# Fitting a minibinder to a fungal exonuclease domain

How does a small helical protein hold on to a surface that is part grease and part charge? This site, on an exonuclease domain-containing protein from Tremellales, mixes aromatic and aliphatic side chains with loops bearing acids, bases and exposed backbone. A binder has to cover the nonpolar parts without stranding polar groups away from water.

Target sequence: MTSKYTLPDLNDYLAIDCEFVGCRSGQALAKVGIVNHEGSIILDTYVFVHPENIVDYRTSTSGIKPGDLDGAPTYEQVTSHIKSLLKDKILLGHTIFNDLSGIGHKHPYESFRDTALYCPLRRRMGIMREGEFPSLKKLAKAVLGRDIQVQDGRGHDPIEDARATMAIFLSVREEYEIALLEHRDCISGIPP

Starting binder, 87 residues: SVRDIIEKVIKALRDILRDLDLTPRNRRMIERLLRFVEEVDREIDDDGDGDEDILNRINYLFQVIYHLSDDPELERELKKVIRLLRQ

The two are predicted to dock like this:
């Protein structure tokens, strides 16, 4: 009676956020943050990108400056580690498929949650068209009363952003999970 | 041009729906994406503002389908379209 659904265990969730630099072929993964449901850091790392391949550090967003990626683990080392961490986890993000594309990781169909795609959050922010997304900054302010991505010249912090994504998701977790179990059309671009 | 790319994307999506043996879920994803791109095509400004943003939005939805797909033939066709969007 109280619940005809069993919700996933809180320990099954990880939130991820990434930063990228611009390269000739598009963009390259340069920074990754992963946190658990308590906001504890699971991963916080730079990713090496050879300087000759970088055409735009995107410093205002990424916070990455020439030299910051020196000595960082390789793309292959980081992405192999991430794939191991994500095994059997439900992965949370804000436009998460950009992050997954950068990692080169395919995750199980039913194991994604995305605060930019969840229709109740989108409606709260007045976002009605597919392909448009509420900013994480505005969503964090509206839902949590939290100021993130403060303009101090340091760019975005993937840990801060992942923590905000986790907290926003947890505030709607029960409704989100039930909507998925009931096959509601509630995820922008993803039919039930 | 952005319009030329969008028209090629629409054709590719229609060819996918016609030619591939899609699961009901994959068919629904492609049909929804096609509807979105057709709406963009009707609304696009000839020399329009936001042209790069529009292609980035379309590319994201292709990334969604690519990452959710478990059909190698569909994945190969989606990669072709993603390459068009990355021009």

Every structure and outcome here is a computational prediction, and none comes from an assay. A script picks the mutations, and each trial modifies the best design so far, called the template. Mutated positions always belong to the binder.

## Trial 1: R28Y and H67S

Arg28, in helix 2, rests on the target's Pro191 and hydrogen-bonds to its Pro192 backbone. His67, in helix 3, touches target Phe97, Leu100 and Ser101. Are R28Y and H67S bad news?

Result: Yes, predicted binding suffers. Tyr28 keeps Pro191 but loses the hydrogen bond, and little Ser67 reaches only Phe97. Either loss could be responsible.

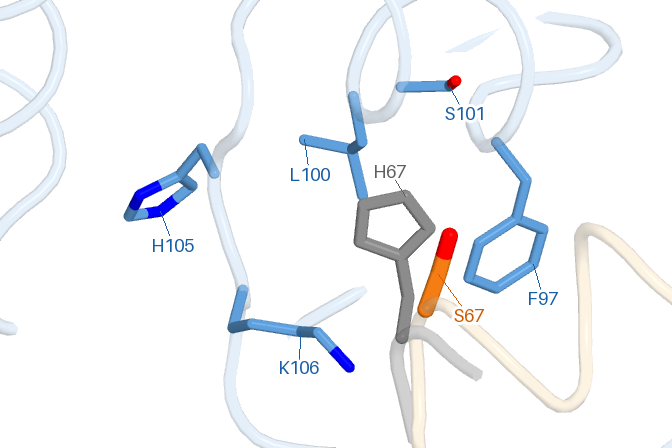
H67S beside target Phe97, Leu100 and Ser101, with the old side chain gray, the new one orange and target residues blue. These views use one predicted model apiece and draw its polar contacts as dashes; the text follows the consensus of the predictions, so the two can differ.

## Trial 2: R32Y and S69F

Arg32, in helix 2, forms a salt bridge with target Asp185 and lies against Glu130, Gly189 and Pro191. Loop residue Ser69 bonds through its backbone to target Lys106. Do R32Y and S69F make a weaker binder?

Result: Yes, a weaker one in the model. Phe69 keeps the backbone bond. Tyr32 hydrogen-bonds to Glu130 but cannot replace the salt bridge, and binder Arg25 and Arg28 lose their contacts, so helix 2 may be less well seated.

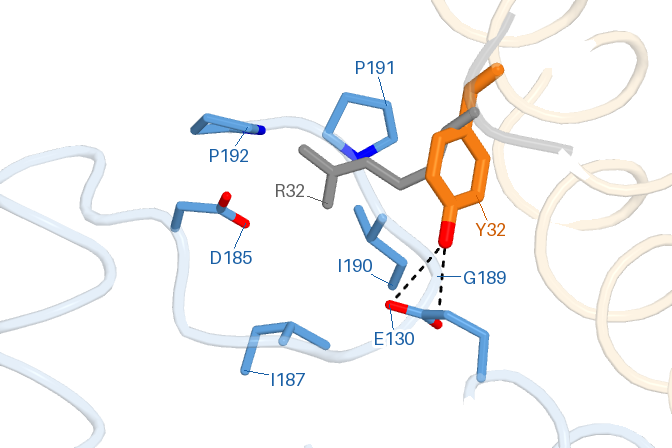
R32Y near target Glu130, Asp185 and Pro191.

## Trial 3: E75D

Glu75, in helix 4, makes a salt bridge with target Lys106. Would E75D make the binder better?

Result: Probably not; predicted binding looks unchanged. The shorter acid still reaches the flexible lysine. The starting design remains the template.

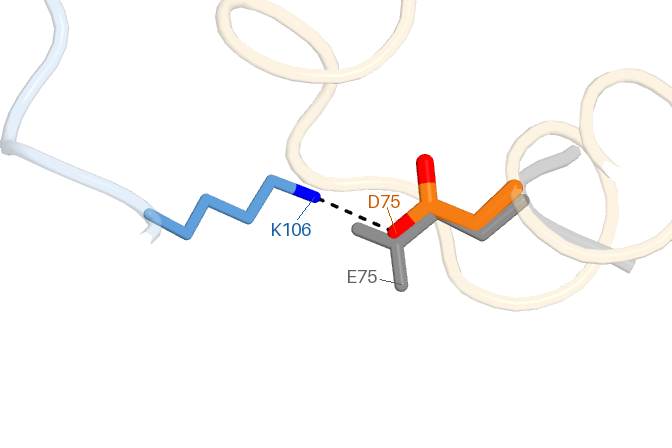
E75D opposite target Lys106.

## Trial 4: Y60N and Q63M

Tyr60, in helix 3, nestles among target Thr95, Phe97, Asn98, Leu117 and Phe133, hydrogen-bonding to Asp114 and the Phe97 backbone. Gln63 hydrogen-bonds to target Ser101. What's the verdict on Y60N with Q63M?

Result: Favourable: predicted binding improves, and both mutations join the template. Asn60 still touches Phe97 and Phe133 and bonds to the target's Gly131 backbone, while Met63 lies against Phe97. Binder Asp53 and Leu61 also reach the target loop spanning Arg129 to Gly131. Shedding the ring may let helix 3 settle toward that loop, though methionine's nonpolar contact could matter too.

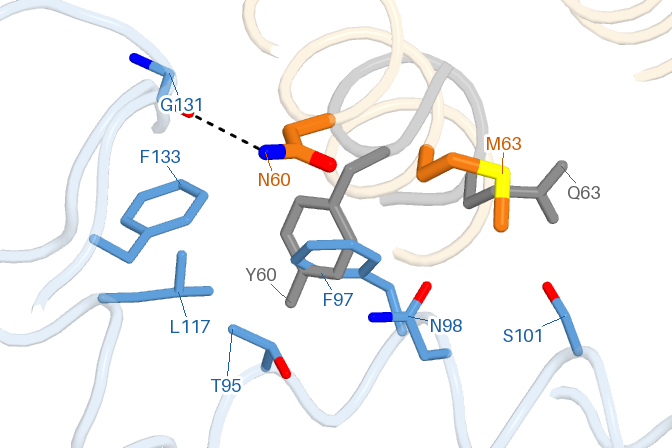
Y60N and Q63M around target Phe97, Ser101, Gly131 and Phe133.

## Trial 5: N60Y and H67F

Asn60 holds the target's Gly131 backbone and touches Phe97 and Phe133. His67 now contacts target Phe97 and Leu100, with a hydrogen bond to the Phe97 backbone. Does binding drop with N60Y and H67F?

Result: Yes, the prediction drops sharply. No reliable bound arrangement emerges, so there are no contacts to explain the fall. Phenylalanine cannot make histidine's side-chain hydrogen bonds, but the returning tyrosine may share the blame.

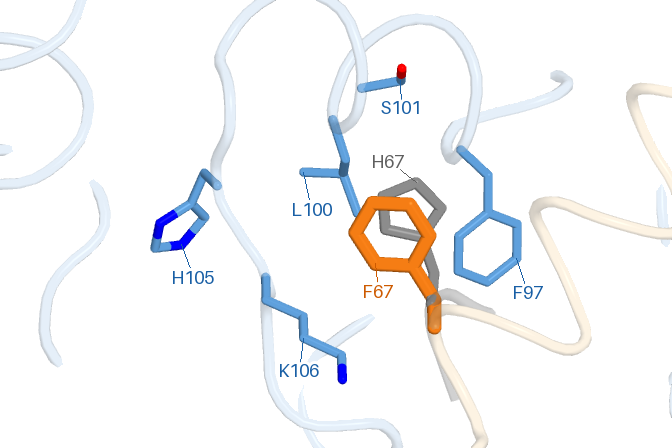
H67F with target Phe97, Leu100 and Ser101.

## Trial 6: M63F and V64A

Met63 touches target Phe97, and Val64 sits among target Phe97, Leu117 and Ile190. Does binding rise with M63F and V64A?

Result: No, computed binding falls. Phe63 extends to Asn98 and Ser101, but Ala64 retains only Phe97. A gap in the nonpolar core is a plausible cause, though the larger ring may also fit poorly.

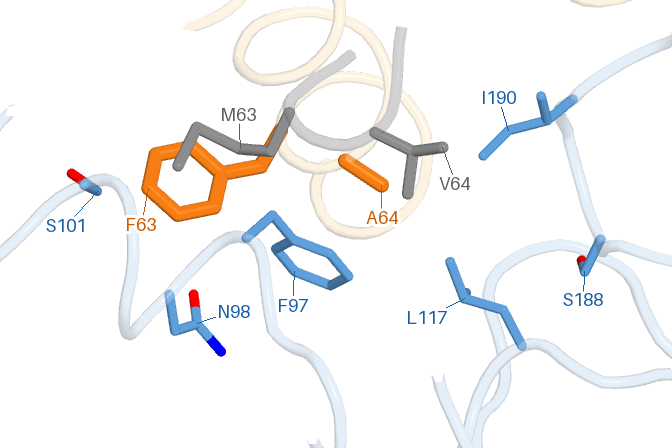
M63F and V64A facing target Phe97, Leu117 and Ile190.

## Trial 7: R28Y and L61F

Arg28 engages target Pro191 and the Pro192 backbone, while Leu61, in helix 3, leans on target Glu130 and Gly131. Is R28Y with L61F bad news?

Result: Yes, modelled binding suffers. Tyr28 again lacks the backbone hydrogen bond, and Phe61 trades Gly131 for Ile190. Both designs carrying R28Y do worse, which casts suspicion on it without isolating it.

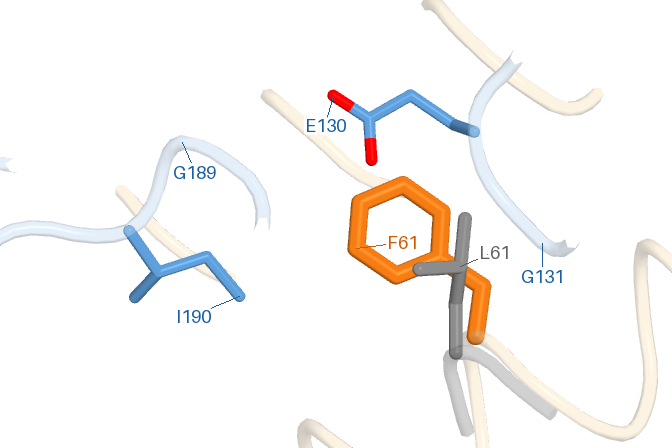
L61F between target Glu130, Gly131 and Ile190.

## Trial 8: L61M and Y66K

Leu61 still leans on target Glu130 and Gly131. Tyr66, in helix 3, lies against target Lys106 and bonds to it through its own backbone. Do L61M and Y66K weaken the binder?

Result: No, it is predicted to be stronger, and both mutations enter the template. Met61 keeps leucine's partners and adds target Gly189, while Lys66 retains just the backbone bond. An unbranched, flexible methionine may follow these glycine-bearing loops more closely.

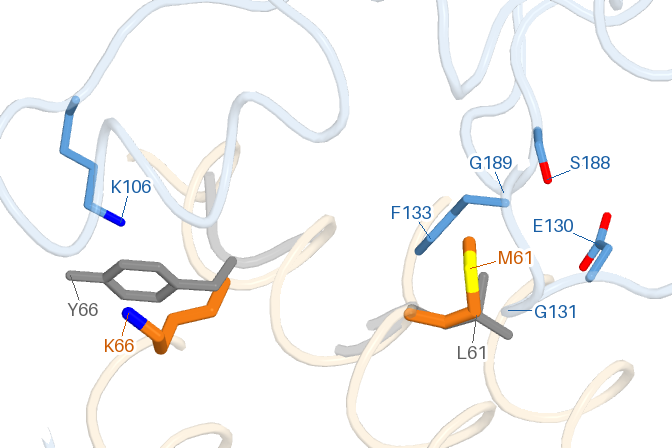
L61M and Y66K with target Lys106, Glu130, Gly131 and Gly189.

## Trial 9: R28K and E75A

In this template Arg28 simply rests on target Pro191, and Glu75 pairs with target Lys106. Would R28K with E75A make the binder better?

Result: Probably not; the prediction is about level, so neither is kept. Lys28 covers the proline as arginine does, while Ala75 hardly reaches Lys106. That salt bridge seems dispensable, perhaps because water competes for both charges.

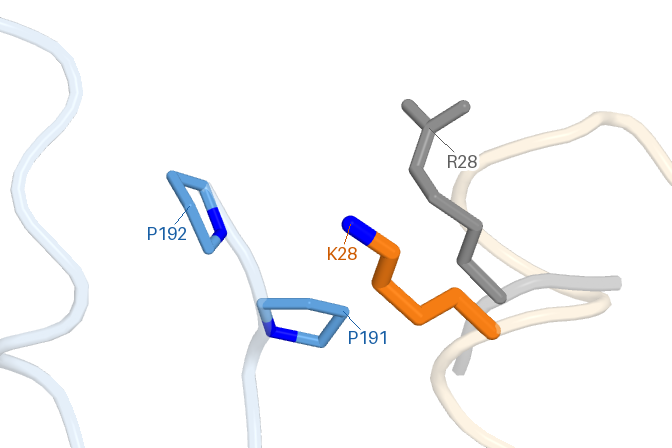
R28K beside target Pro191 and Pro192.

## Trial 10: R25D and N60M

Arg25, in helix 2, has no lasting target contact in this template. Asn60 bonds to the target's Gly131 backbone and touches Phe133. What's the verdict on R25D with N60M?

Result: Very unfavourable, with much weaker predicted binding. Met60 touches target Thr95 and Phe133 but forfeits the hydrogen bond. Asp25 finds no partner, and binder Arg28 and Arg32 slip off Pro191. The lost bond, the charge reversal or both could be at work.

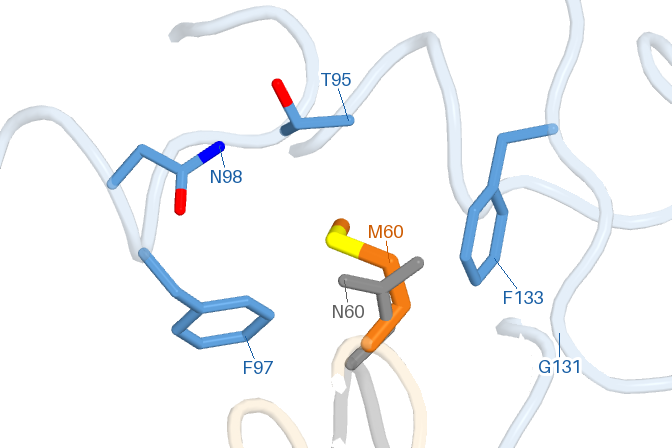
N60M among target Thr95, Gly131 and Phe133.

## Trial 11: V64E and E75Q

Val64 fills the space between target Phe97, Leu117 and Ile190, and Glu75 pairs with target Lys106. Does binding drop with V64E and E75Q?

Result: Yes, it drops steeply in the model. Gln75 still hydrogen-bonds to Lys106. Glu64 has the same neighbours as valine, but now brings a charge among them, probably paying heavily to shed its water.

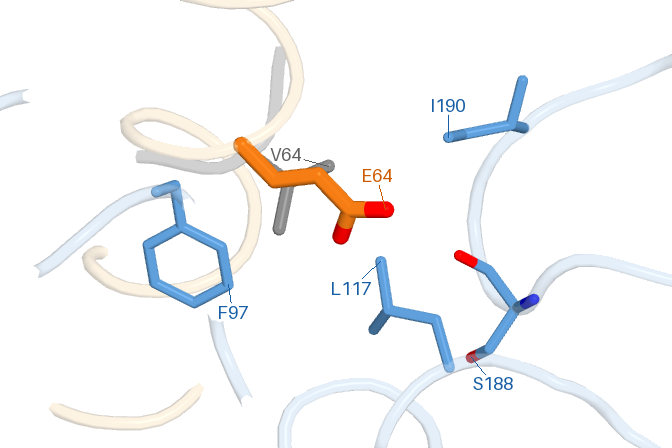
V64E amid target Phe97, Leu117 and Ile190.

## Trial 12: E75Q

Here only Glu75, the partner of target Lys106, changes. Does binding rise with E75Q alone?

Result: No, predicted binding stays flat, and the template stands. Gln75 hydrogen-bonds to the lysine and lies against it, while the backbones of binder Lys66 and Ser69 let go. This points to V64E as the cause of the previous fall.

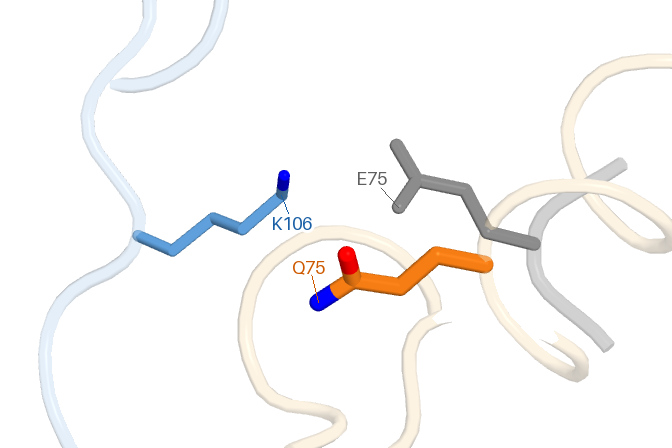
E75Q next to target Lys106.

## Trial 13: L68A

Leu68, at the end of helix 3, contacts the hydrophobic target residues Tyr109, Phe112 and Ile190. Is L68A bad news?

Result: No, good news: predicted binding rises, and Ala68 joins the template. It keeps Tyr109 and Ile190 and gives up Phe112, while binder Asn60 regains target Phe97. Leucine may be too bulky to let the helix sit comfortably, though the contacts alone do not establish that.

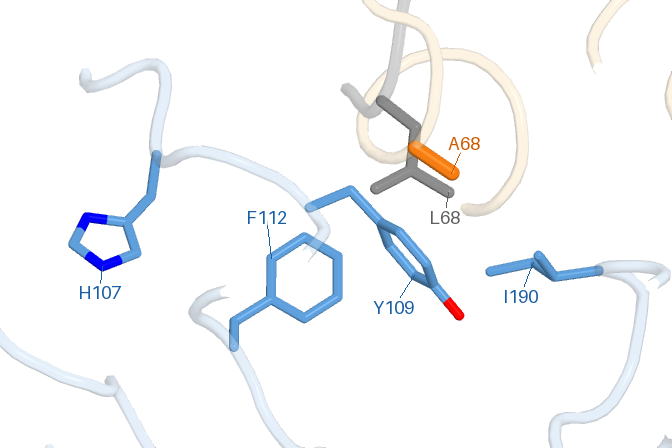
L68A facing target Tyr109, Phe112 and Ile190.

## Trial 14: M29L and K79Q

Met29, in helix 2, rests on target Pro191. Lys79, in helix 4, makes no consistent target contact. Do M29L and K79Q make a weaker binder?

Result: Not weaker, just equivalent in the prediction, and neither is kept. Leu29 adds target Ile190, binder Arg32 pairs with target Glu130, and Gln79 stays clear of the interface. Why the extra contacts bring no gain is unclear.

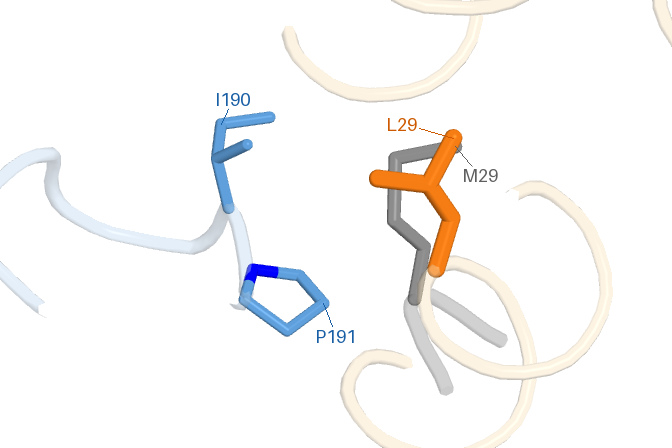
M29L against target Ile190 and Pro191.

## Trial 15: R57A and N60Y

Arg57, in helix 3, runs along target Arg129, Gly131 and Glu132 and bonds to the Glu130 backbone, despite the nearby positive charge. Asn60 holds the target's Gly131 backbone. Would R57A with N60Y make the binder better?

Result: Probably not; predicted binding looks far worse. Tyr60 recovers its extensive contacts around Phe97, but Ala57 touches only Gly131, and binder Arg25 and Arg28 disengage. Losing both hydrogen bonds to the Glu130–Gly131 backbone may outweigh whatever the ring contributes.

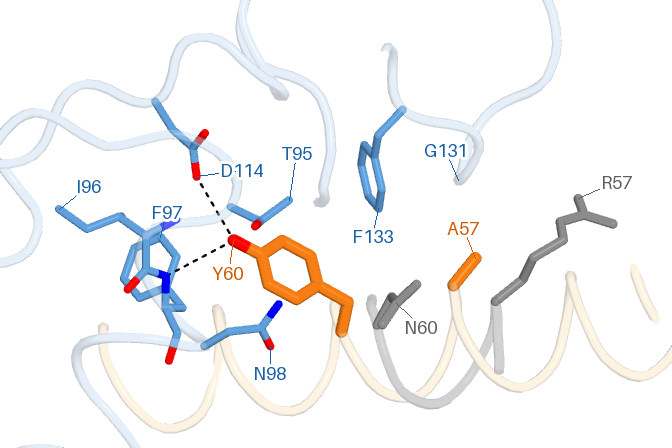
R57A and N60Y with target Phe97, Asp114, Gly131 and Phe133.

## Trial 16: K66Y

Lys66 meets target Lys106 through a backbone hydrogen bond. What's the verdict on K66Y?

Result: Neutral. Computed binding is unchanged, and Lys66 stays. Tyrosine keeps the bond and lies against the target lysine, while binder His67 loses its own backbone bond there. This indifference suggests that L61M drives the gain in trial 8, although the template has changed since.

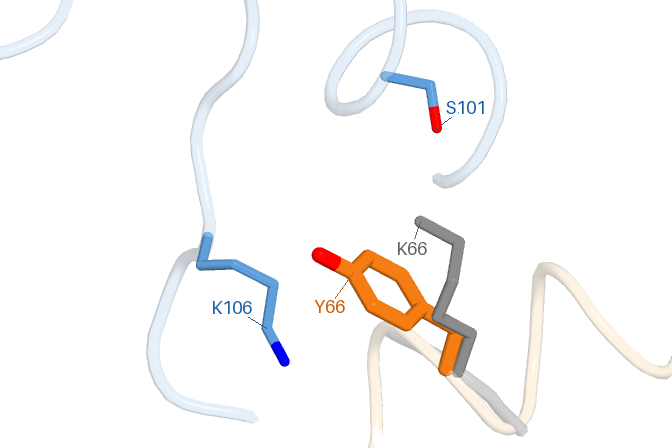
K66Y near target Ser101 and Lys106.

## Trial 17: M29L and E75D

Met29 sits on target Pro191, and Glu75 pairs with target Lys106. Does binding drop with M29L and E75D?

Result: No, it holds steady in the model, leaving the template as it is. Leu29 again adds Ile190, and Asp75 preserves the salt bridge. Both swaps conserve side-chain chemistry, which probably explains the tolerance.

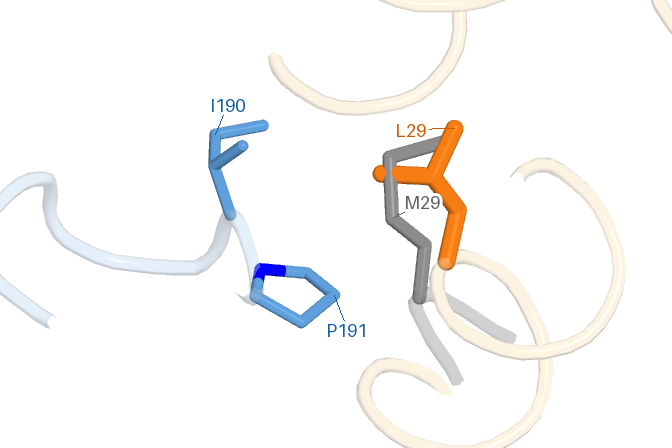
M29L alongside target Ile190 and Pro191.

## Trial 18: M29L and L84F

Met29 touches target Pro191, whereas Leu84, in helix 4, has no regular target partner. Does binding rise with M29L and L84F?

Result: No, predicted binding stays flat, and neither is carried forward. Leu29 reaches Ile190 once more, and Phe84 stays off the target. Position 29 appears equally content with either nonpolar residue.

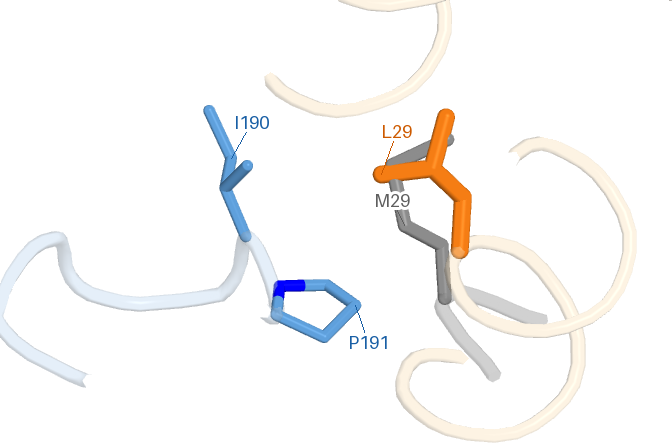
M29L with target Ile190 and Pro191.

## What this target wants

The best design is the one from trial 13, carrying Y60N, L61M, Q63M, Y66K and L68A. It is predicted to bind far better than the start, with a confidently modelled interface.

Final binder: SVRDIIEKVIKALRDILRDLDLTPRNRRMIERLLRFVEEVDREIDDDGDGDEDILNRINNMFMVIKHASDDPELERELKKVIRLLRQ

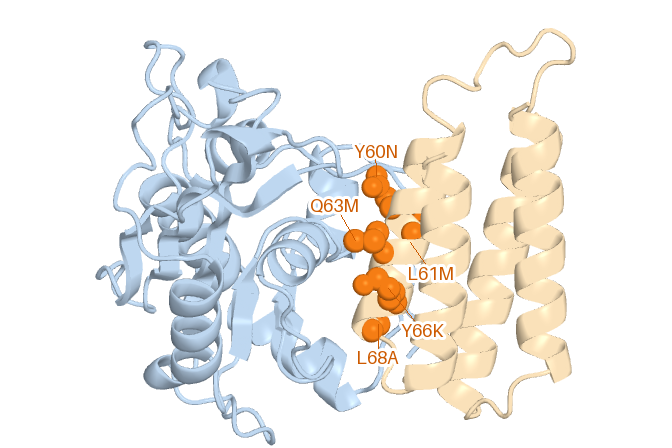
The whole final complex, with the target pale blue, the binder pale orange and side chains that differ from the start as orange spheres.

The predictions favour a nonpolar centre on helix 3: binder Val64 against target Phe97, Leu117 and Ile190, Met63 on Phe97, and a small Ala68 by Tyr109. Next to it, they favour polar side chains that can hydrogen-bond. Binder Arg57 and Asn60 hold the target's Glu130–Gly131 backbone, with flexible Met61 alongside, and His67 reaches target Ser101.

On helix 2, they favour keeping binder Arg32 opposite target Asp185, with a long basic residue at 28 and methionine or leucine at 29 covering target Pro191. Binder positions 66 and 75, near target Lys106, tolerate varied side chains.

The clearest thing to avoid is an acid at binder position 64. Designs with alanine at 57 or 64, tyrosine or methionine replacing Asn60, aromatics at 28, 32, 61 or 63, or substitutes for His67 also fare worse in the model, though always alongside another mutation. As Ala68 shows, the predictions can favour a smaller side chain even when it touches less of the target.